# Mutating an antibody against a Corynebacterium carrier domain

The target is a carrier domain-containing protein from Corynebacterium.

Target sequence, possibly a single domain: MSLSPVELRADVAALLGVSVEALDDAAPLTDQGLDSMRLITLIEQWRAKGTEVDFFTISSLPCLRDWESYVCGEGSI

Starting antibody Fv, numbered sequentially along each chain: VH: QVQLQESGPGLVKPSQTLSLTCTVSAYSISDKFALNWIRQHPGKGLEWIGYIADDGFTQYNPSLKSRVTISRDTSKNQFSLKLSSVTAADTAVYYCARITLGAGFSSWGQGTTLTVSS VL: DIQMTQSPSSLSASVGDRVTITCRASQNILIVLAWYQQKPGKVPKPLIYSASNLQSGVPSRFSGSGSGTDFTLTISSLQPEDVATYFCHQYYGNPWTFGAGTKLELK

Here is the predicted structure of the unmutated complex.
């Protein structure tokens, strides 16, 4: 199962407690409130929905633009 | 610091099942991690075999998936690799290596040599 | 599978030289690439993760750059202890794969 860009952005915004419009695609997600616990929570939520995202791959990607390429693009598993 | 130590039989005959163990010490409980098995063939490069994460989730190299099982014994801080139906092509140094979120493969064991010989 | 092509396969350089080793992925892997140093009979030592992040304890003369398909490991001033084989490694797509290595020797 793949995640749409709209779903990805909504899930990230909800996790961080901000509106989708407040997300900065190019800035580090750690500057926007992402930490390791939130990352784990998010990936486990996606896993429960049948979206397979590798924890170790995505944790190496700093910004939402890269996450979209990996999760929604050719790199998703 | 996290330390990893591989152990195994050293020599295995063709068609048998290889069984290796990785023992993990000085464990950090705060990290999401996976224990990987990686092998290095004589005079050649490295091949990723697969991993098992701290929660039991596994991922395997598709080329080996039908023959490989990676498991953990949570009571002993031990992780194992079983590779069935071995041939001479499975002769290699086998490493265990720990990947953590955001830090890559920072901890590797010393490696254990496995020879498949008739 | 994502193929990782390293070049050159070997090189010789003098102490103090700037050394550049390249790695090309067969498809876009963003920045999800690591570099390792391996000396004969030793375990691979991690150098770089996420294309450009230096692992703890690695000398600052090592640096990594690149994104997408083309990646570079640079040693700004070669030291005698840097004689080794260097591997790149993608952990973007299953299976995770390594380059064949670049053997670095002293002149």
């Amino acid at each position: 199962m793949s995640l749409s860009p709209v779903e990805l952005r909504a899930d990230v915004a909800a996790l961080l407690g901000v509106s989708v419009e407040a997300l900065d695609d190019a800035a580090p997600l750690t500057d926007q409130g992402l930490d390791s616990m939130r990352l784990i929570t998010l990936i486990e939520q996606w896993r429960a929905k049948g979206t397979e995202v590798d924890f170790f791959t995505i944790s190496s990607l700093p910004c939402l633009r890269d996450w979209e390429s990996y999760v929604c693009g050719e790199g998703s598993i | 610091q996290v330390q990893l130590q591989e152990s195994g039989p050293g020599l295995v005959k063709p068609s048998q099942t290889l069984s290796l163990t990785c023992t993990v010490s000085a464990y950090s409980i705060s990290d999401k991690f996976a224990l990987n098995w990686i092998r290095q063939h004589p005079g050649k490069g490295l091949e990723w075999i697969g991993y098992i994460a701290d929660d039991g989730f596994t991922q395997y190299n598709p080329s080996l998936k039908s023959r490989v099982t990676i498991s953990r014994d949570t009571s002993k801080n031990q992780f194992s690799l079983k590779l069935s139906s071995v041939t001479a092509a499975d002769t290699a140094v086998y490493y265990c290596a720990r990947i953590t979120l955001g830090a890559g493969f920072s901890s590797w064991g010393q490696g254990t040599t496995l020879t498949v010989s008739s | 599978d994502i193929q990782m092509t390293q070049s050159p396969s070997s090189l010789s350089a003098s102490v103090g030289d700037r050394v550049t080793i390249t790695c090309r992925a067969s498809q876009n892997i963003l920045i999800v690439l690591a570099w390792y140093q391996q000396k004969p009979g030793k375990v691979p030592k991690p150098l770089i993760y996420s294309a450009s992040n230096l692992q703890s304890g690695v000398p600052s003369r090592f640096s990594g750059s690149g994104s997408g398909t083309d990646f570079t490991l640079t040693i700004s001033s070669l030291q005698p202890e840097d004689v080794a084989t260097y591997f790149c490694h993608q952990y973007y797509g299953n299976p995770w794969t390594f380059g064949a290595g670049t053997k670095l020797e002293l002149k």

All structures and outcomes here are computed predictions, not laboratory measurements.

1. Assuming the antibody takes phenylalanine in place of heavy-chain Tyr51 and glutamine in place of heavy-chain Phe57, the complex is predicted to be far less stable than with the starting design, our initial reference. Tyr51 hydrogen-bonds to target Asp54 and rests against target Phe56, while Phe57 lies against target Arg47. The mutant gives up a hydroxyl and a ring, but cannot be placed reliably on the target, so either loss could be responsible.

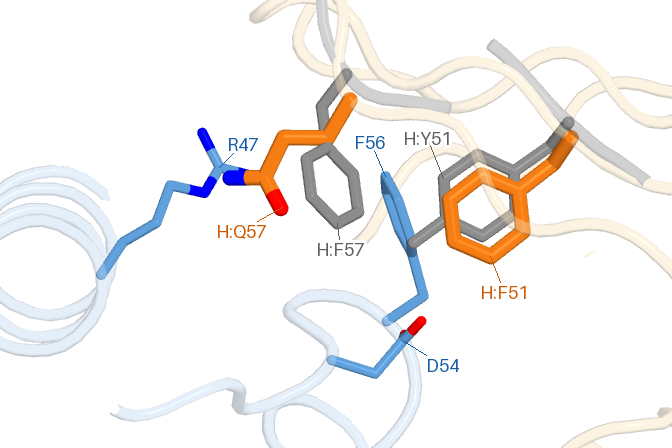
Heavy-chain Tyr51Phe and Phe57Gln on the reference pose near target Arg47, Asp54 and Phe56, with old side chains gray, new ones orange and target residues blue. The close-ups each come from a single predicted structure, whose polar contacts are dashed; the description keeps to bonds found in a majority of the models.

2. In terms of predicted binding, tryptophan in place of heavy-chain Leu101 and leucine in place of light-chain Val32 make the antibody far inferior to the reference. Leu101 touches target Ile40, Phe55, Phe56 and Ser59, and Val32 meets target Thr57 and Leu61. Both replacements are larger, which suggests crowding, though no dependable structure emerges to confirm it.

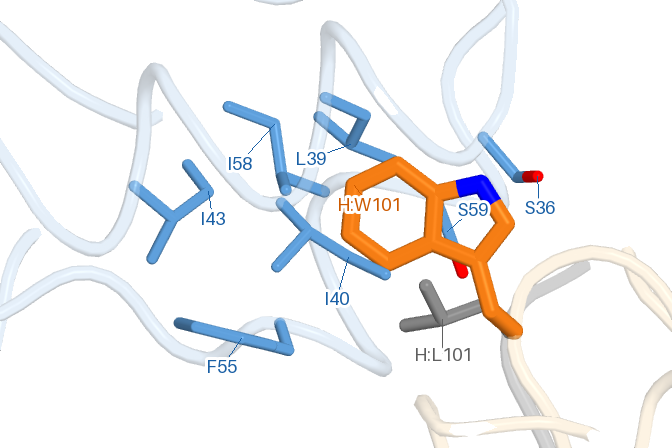
Heavy-chain Leu101Trp on the reference pose near target Ile40, Phe55 and Ser59.

3. With arginine in place of heavy-chain Ala34 and lysine in place of heavy-chain Tyr51, the antibody is expected to bind far worse. Both original residues lie against target Phe56. The new contacts are uncertain, but long, charged side chains probably make poor substitutes for the methyl group and ring around this hydrophobic residue.

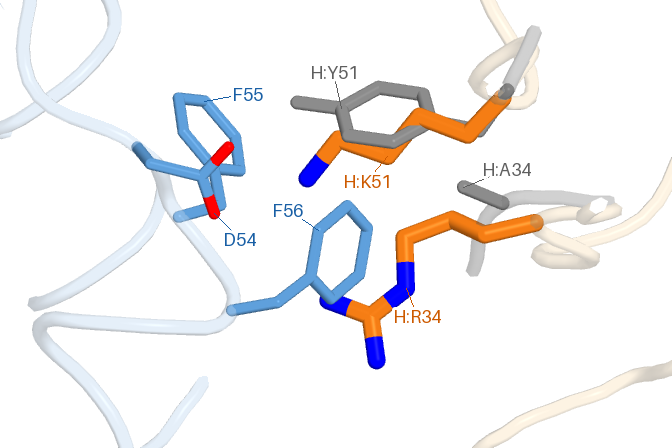
Heavy-chain Ala34Arg and Tyr51Lys on the reference pose near target Asp54, Phe55 and Phe56.

4. If the antibody acquires tyrosine in place of heavy-chain Phe57, the modelled complex is more stable. The ring still lies against target Arg47, and its new hydroxyl hydrogen-bonds to target Glu52. Adding a polar contact while preserving the packing likely explains the gain. This mutant becomes the reference.

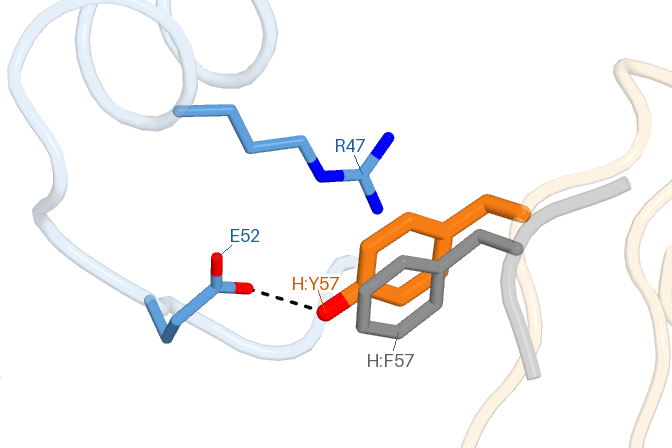
Heavy-chain Phe57Tyr beside target Arg47 and Glu52.

5. For binding the target, alanine in place of heavy-chain Leu101 and serine in place of light-chain Tyr92 are predicted to leave the antibody far behind the reference. Leu101 now sits against target Ser36 and Phe55, and Tyr92 against target Tyr70. The mutant has no convincing binding position, perhaps because shrinking these side chains removes too much packing surface.

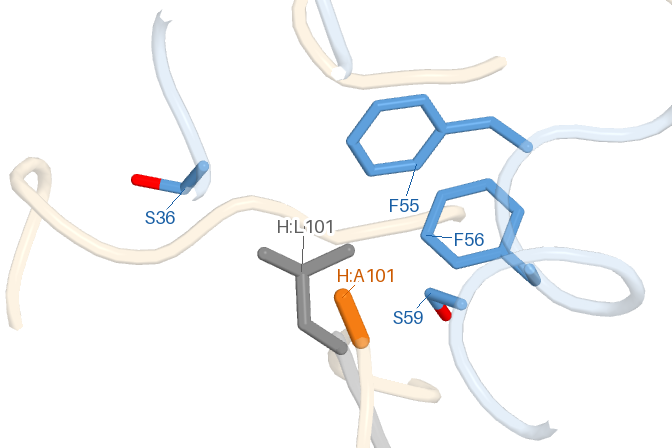
Heavy-chain Leu101Ala on the reference pose near target Ser36, Phe55, Phe56 and Ser59.

6. With valine in place of light-chain Tyr92 and arginine in place of light-chain Trp96, computed binding is far worse. The original rings meet target Tyr70 and Phe56, respectively. The mutant's arrangement is unresolved, but losing aromatic contacts and bringing a charge toward target Phe56 are both plausible costs.

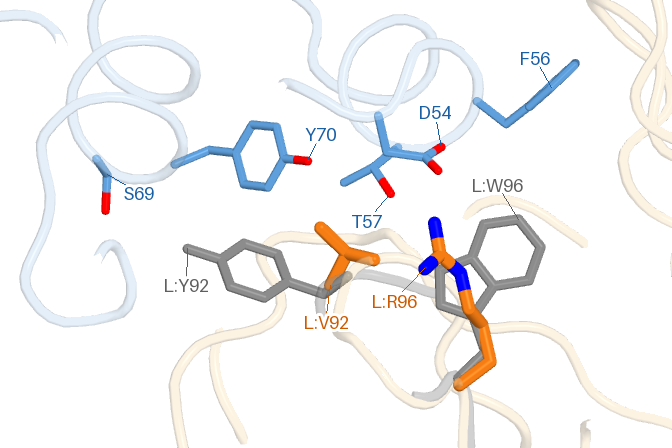
Light-chain Tyr92Val and Trp96Arg on the reference pose near target Phe56 and Tyr70.

7. Given threonine in place of light-chain Leu30 and glutamate in place of light-chain Tyr92, the complex is expected to be far less stable. Leu30 nestles against target Leu61, Asp66 and Ser69, while Tyr92 covers target Tyr70. More polar side chains may pack poorly on this patch, although there is no trustworthy model of their contacts.

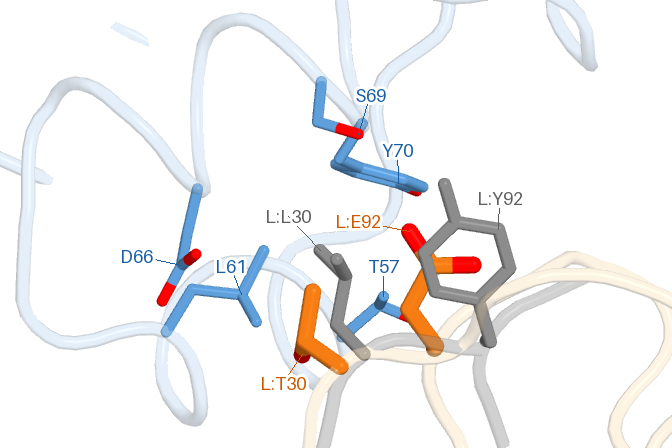
Light-chain Leu30Thr and Tyr92Glu on the reference pose near target Leu61, Asp66, Ser69 and Tyr70.

8. In modelled binding, threonine in place of heavy-chain Tyr57 and phenylalanine in place of light-chain Tyr92 put the antibody far below the reference. Thr57 only grazes target Arg47 and loses the hydrogen bond to target Glu52. The salt bridge from heavy-chain Asp55 to Arg47 also disappears. Phe92 keeps its contact with target Tyr70 and adds target Gly75, so the lost contacts cluster on the heavy-chain side, though this pair alone cannot assign blame.

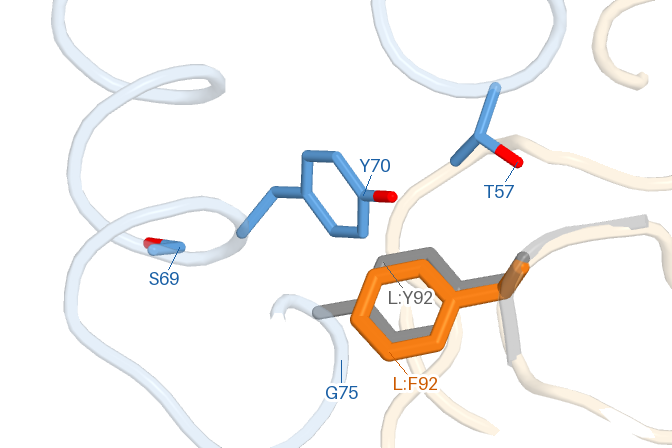
Light-chain Tyr92Phe beside target Thr57, Ser69, Tyr70 and Gly75.

9. With methionine in place of heavy-chain Leu101 and glycine in place of heavy-chain Ala103, the antibody is predicted to bind better. Met101 keeps the contacts with target Ser36 and Phe55 and also reaches Ser59. Gly103 brushes target Phe56 and Ser60, where alanine has no consistent contact. A more flexible side chain and backbone may help the loop settle, outweighing the loss of the salt bridge between heavy-chain Asp55 and target Arg47. Both mutations join the reference.

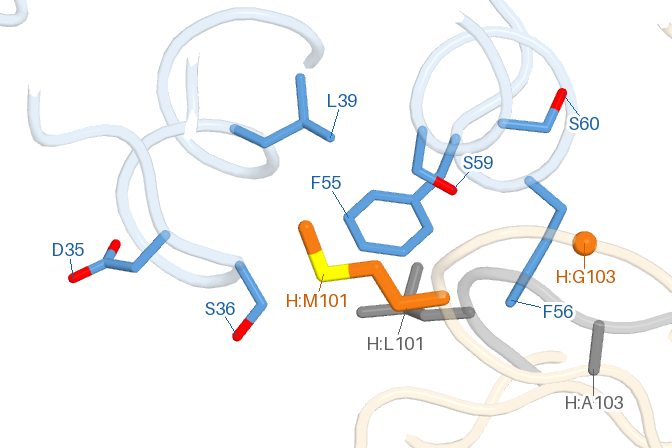
Heavy-chain Leu101Met and Ala103Gly beside target Ser36, Phe55, Phe56, Ser59 and Ser60.

10. Assuming isoleucine in place of heavy-chain Tyr51 and proline in place of light-chain Leu30, the computed complex is far less stable. Isoleucine cannot supply tyrosine's hydrogen bond to target Asp54, and proline may distort the loop where Leu30 meets target Leu61, Asp66, Ser69 and Tyr70. Neither idea can be checked, because the mutant's placement is uncertain.

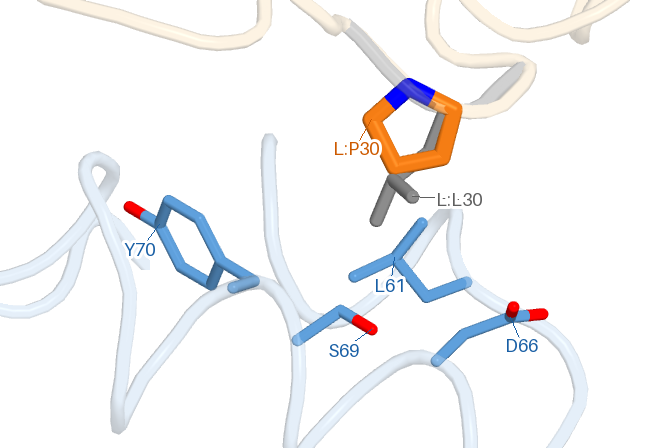
Light-chain Leu30Pro on the reference pose near target Leu61, Asp66, Ser69 and Tyr70.

11. In terms of predicted affinity, lysine in place of heavy-chain Gln59 and glutamate in place of heavy-chain Met101 make the antibody superior to the reference. Gln59 scarcely reaches target Asp54, whereas the positively charged lysine forms a salt bridge with it. Glu101 retains methionine's packing against target Ser36, Phe55 and Ser59 and adds a hydrogen bond to Ser36. Either or both could account for the gain, and both carry forward into the reference.

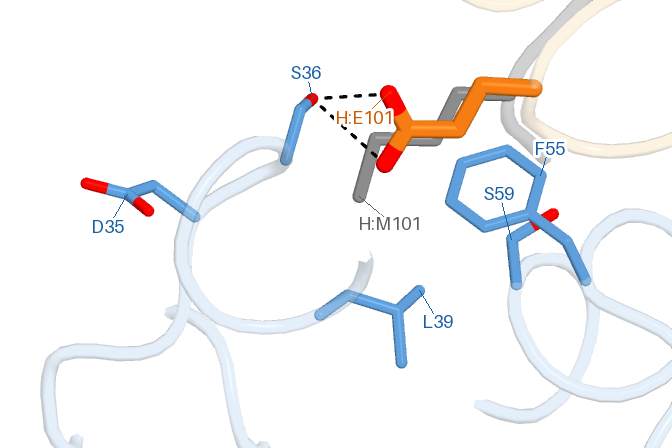
Heavy-chain Met101Glu beside target Ser36, Phe55 and Ser59.

12. With glutamine in place of heavy-chain Lys59 and isoleucine in place of heavy-chain Glu101, the antibody is expected to bind worse. The salt bridge to target Asp54 and the hydrogen bond to target Ser36 both vanish. Gln59 finds no lasting partner, and Ile101 only skims target Phe56 and Ser59. Hydrophobicity alone may not suffice at position 101, though the two effects cannot be separated.

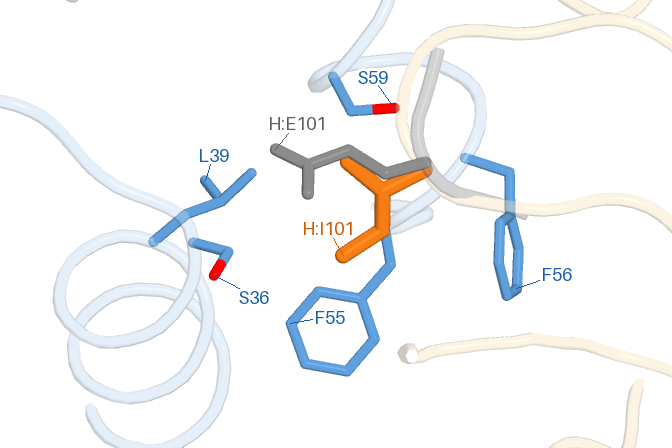
Heavy-chain Glu101Ile beside target Ser36, Phe55, Phe56 and Ser59.

13. If the antibody takes phenylalanine in place of heavy-chain Tyr51 and arginine in place of light-chain Leu30, the complex is predicted to be far less stable. The hydroxyl that bonds to target Asp54 goes, and a charged side chain replaces the leucine against target Leu61. Either could hurt, and no reliable structure settles the matter. The result echoes the earlier Tyr51 mutants, but each also carries a second mutation.

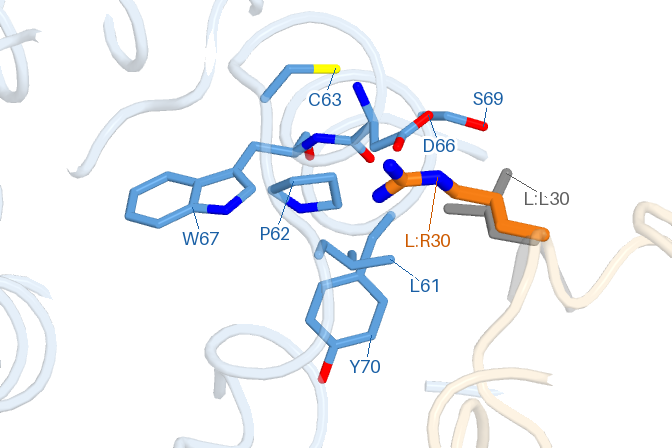
Light-chain Leu30Arg on the reference pose near target Leu61, Asp66, Ser69 and Tyr70.

14. For computed binding, leucine in place of light-chain Val32 makes the antibody inferior to the reference. Leucine touches the same target residues, Thr57 and Leu61, but other contacts shift. Light-chain Leu30 trades target Asp66 for Tyr70, and light-chain Trp96 loses target Phe56. One extra carbon seems enough to disturb the surrounding fit.

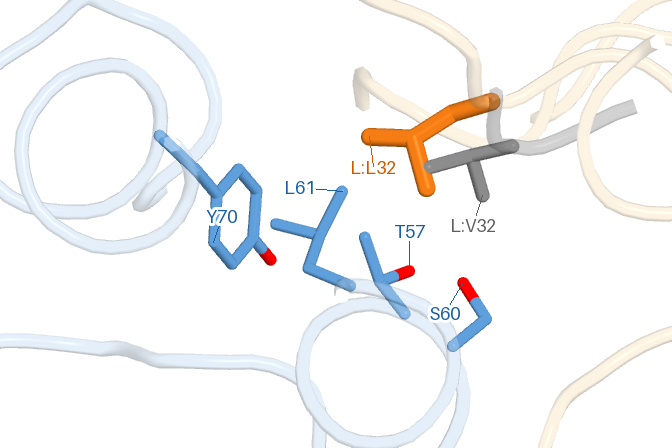
Light-chain Val32Leu beside target Thr57, Ser60, Leu61 and Tyr70.

15. With phenylalanine in place of light-chain Tyr92, the antibody is predicted to bind about the same, and the reference stays. The ring still meets target Tyr70 and also touches target Gly75, so the hydroxyl looks dispensable. This points to heavy-chain Thr57 as the likelier problem in mutant 8, although that design differs elsewhere too.

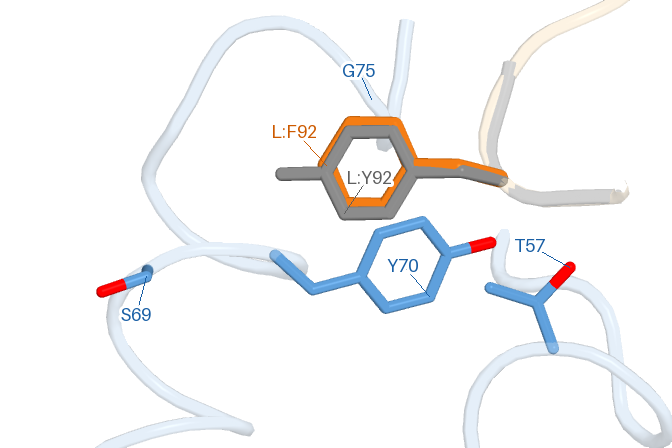
Light-chain Tyr92Phe beside target Thr57, Ser69, Tyr70 and Gly75.

The best design overall is mutant 11, predicted to bind far better than the start. Its heavy chain has tyrosine in place of Phe57, lysine in place of Gln59, glutamate in place of Leu101 and glycine in place of Ala103. Its light chain is unchanged.

Final sequence: VH: QVQLQESGPGLVKPSQTLSLTCTVSAYSISDKFALNWIRQHPGKGLEWIGYIADDGYTKYNPSLKSRVTISRDTSKNQFSLKLSSVTAADTAVYYCARITEGGGFSSWGQGTTLTVSS VL: DIQMTQSPSSLSASVGDRVTITCRASQNILIVLAWYQQKPGKVPKPLIYSASNLQSGVPSRFSGSGSGTDFTLTISSLQPEDVATYFCHQYYGNPWTFGAGTKLELK

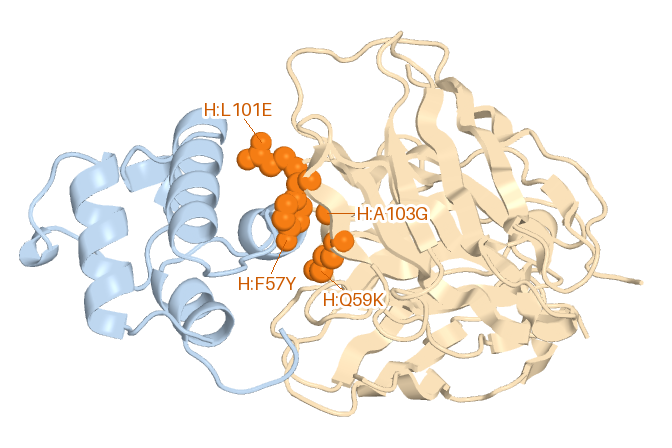
The final complex, with the target pale blue, the antibody pale orange and side chains that differ from the start as orange spheres.

The predictions favor a binder that surrounds target Phe56 with nonpolar surface, here from heavy-chain Ala34, Tyr51 and Ile99 and light-chain Trp96. Elsewhere on the light chain, they favor Leu30 and compact Val32 against target Leu61, and an aromatic ring at position 92 against target Tyr70.

Around this packing, they favor well-matched polar groups. Heavy-chain Tyr51 and Lys59 both engage target Asp54. Heavy-chain Tyr57 bonds to target Glu52 while covering target Arg47, which again pairs with heavy-chain Asp55 in the final model. At heavy-chain position 101, long, flexible methionine and glutamate both appear in improved designs, each alongside another mutation, with glutamate adding a hydrogen bond to target Ser36.

The predictions argue against extra bulk at light-chain position 32. On the less direct evidence of paired mutations, they also discourage replacing heavy-chain Tyr51 or light-chain Leu30, removing interface rings, swapping the nonpolar neighbors of target Phe56 for charged ones, and making heavy-chain residue 101 very small or very large.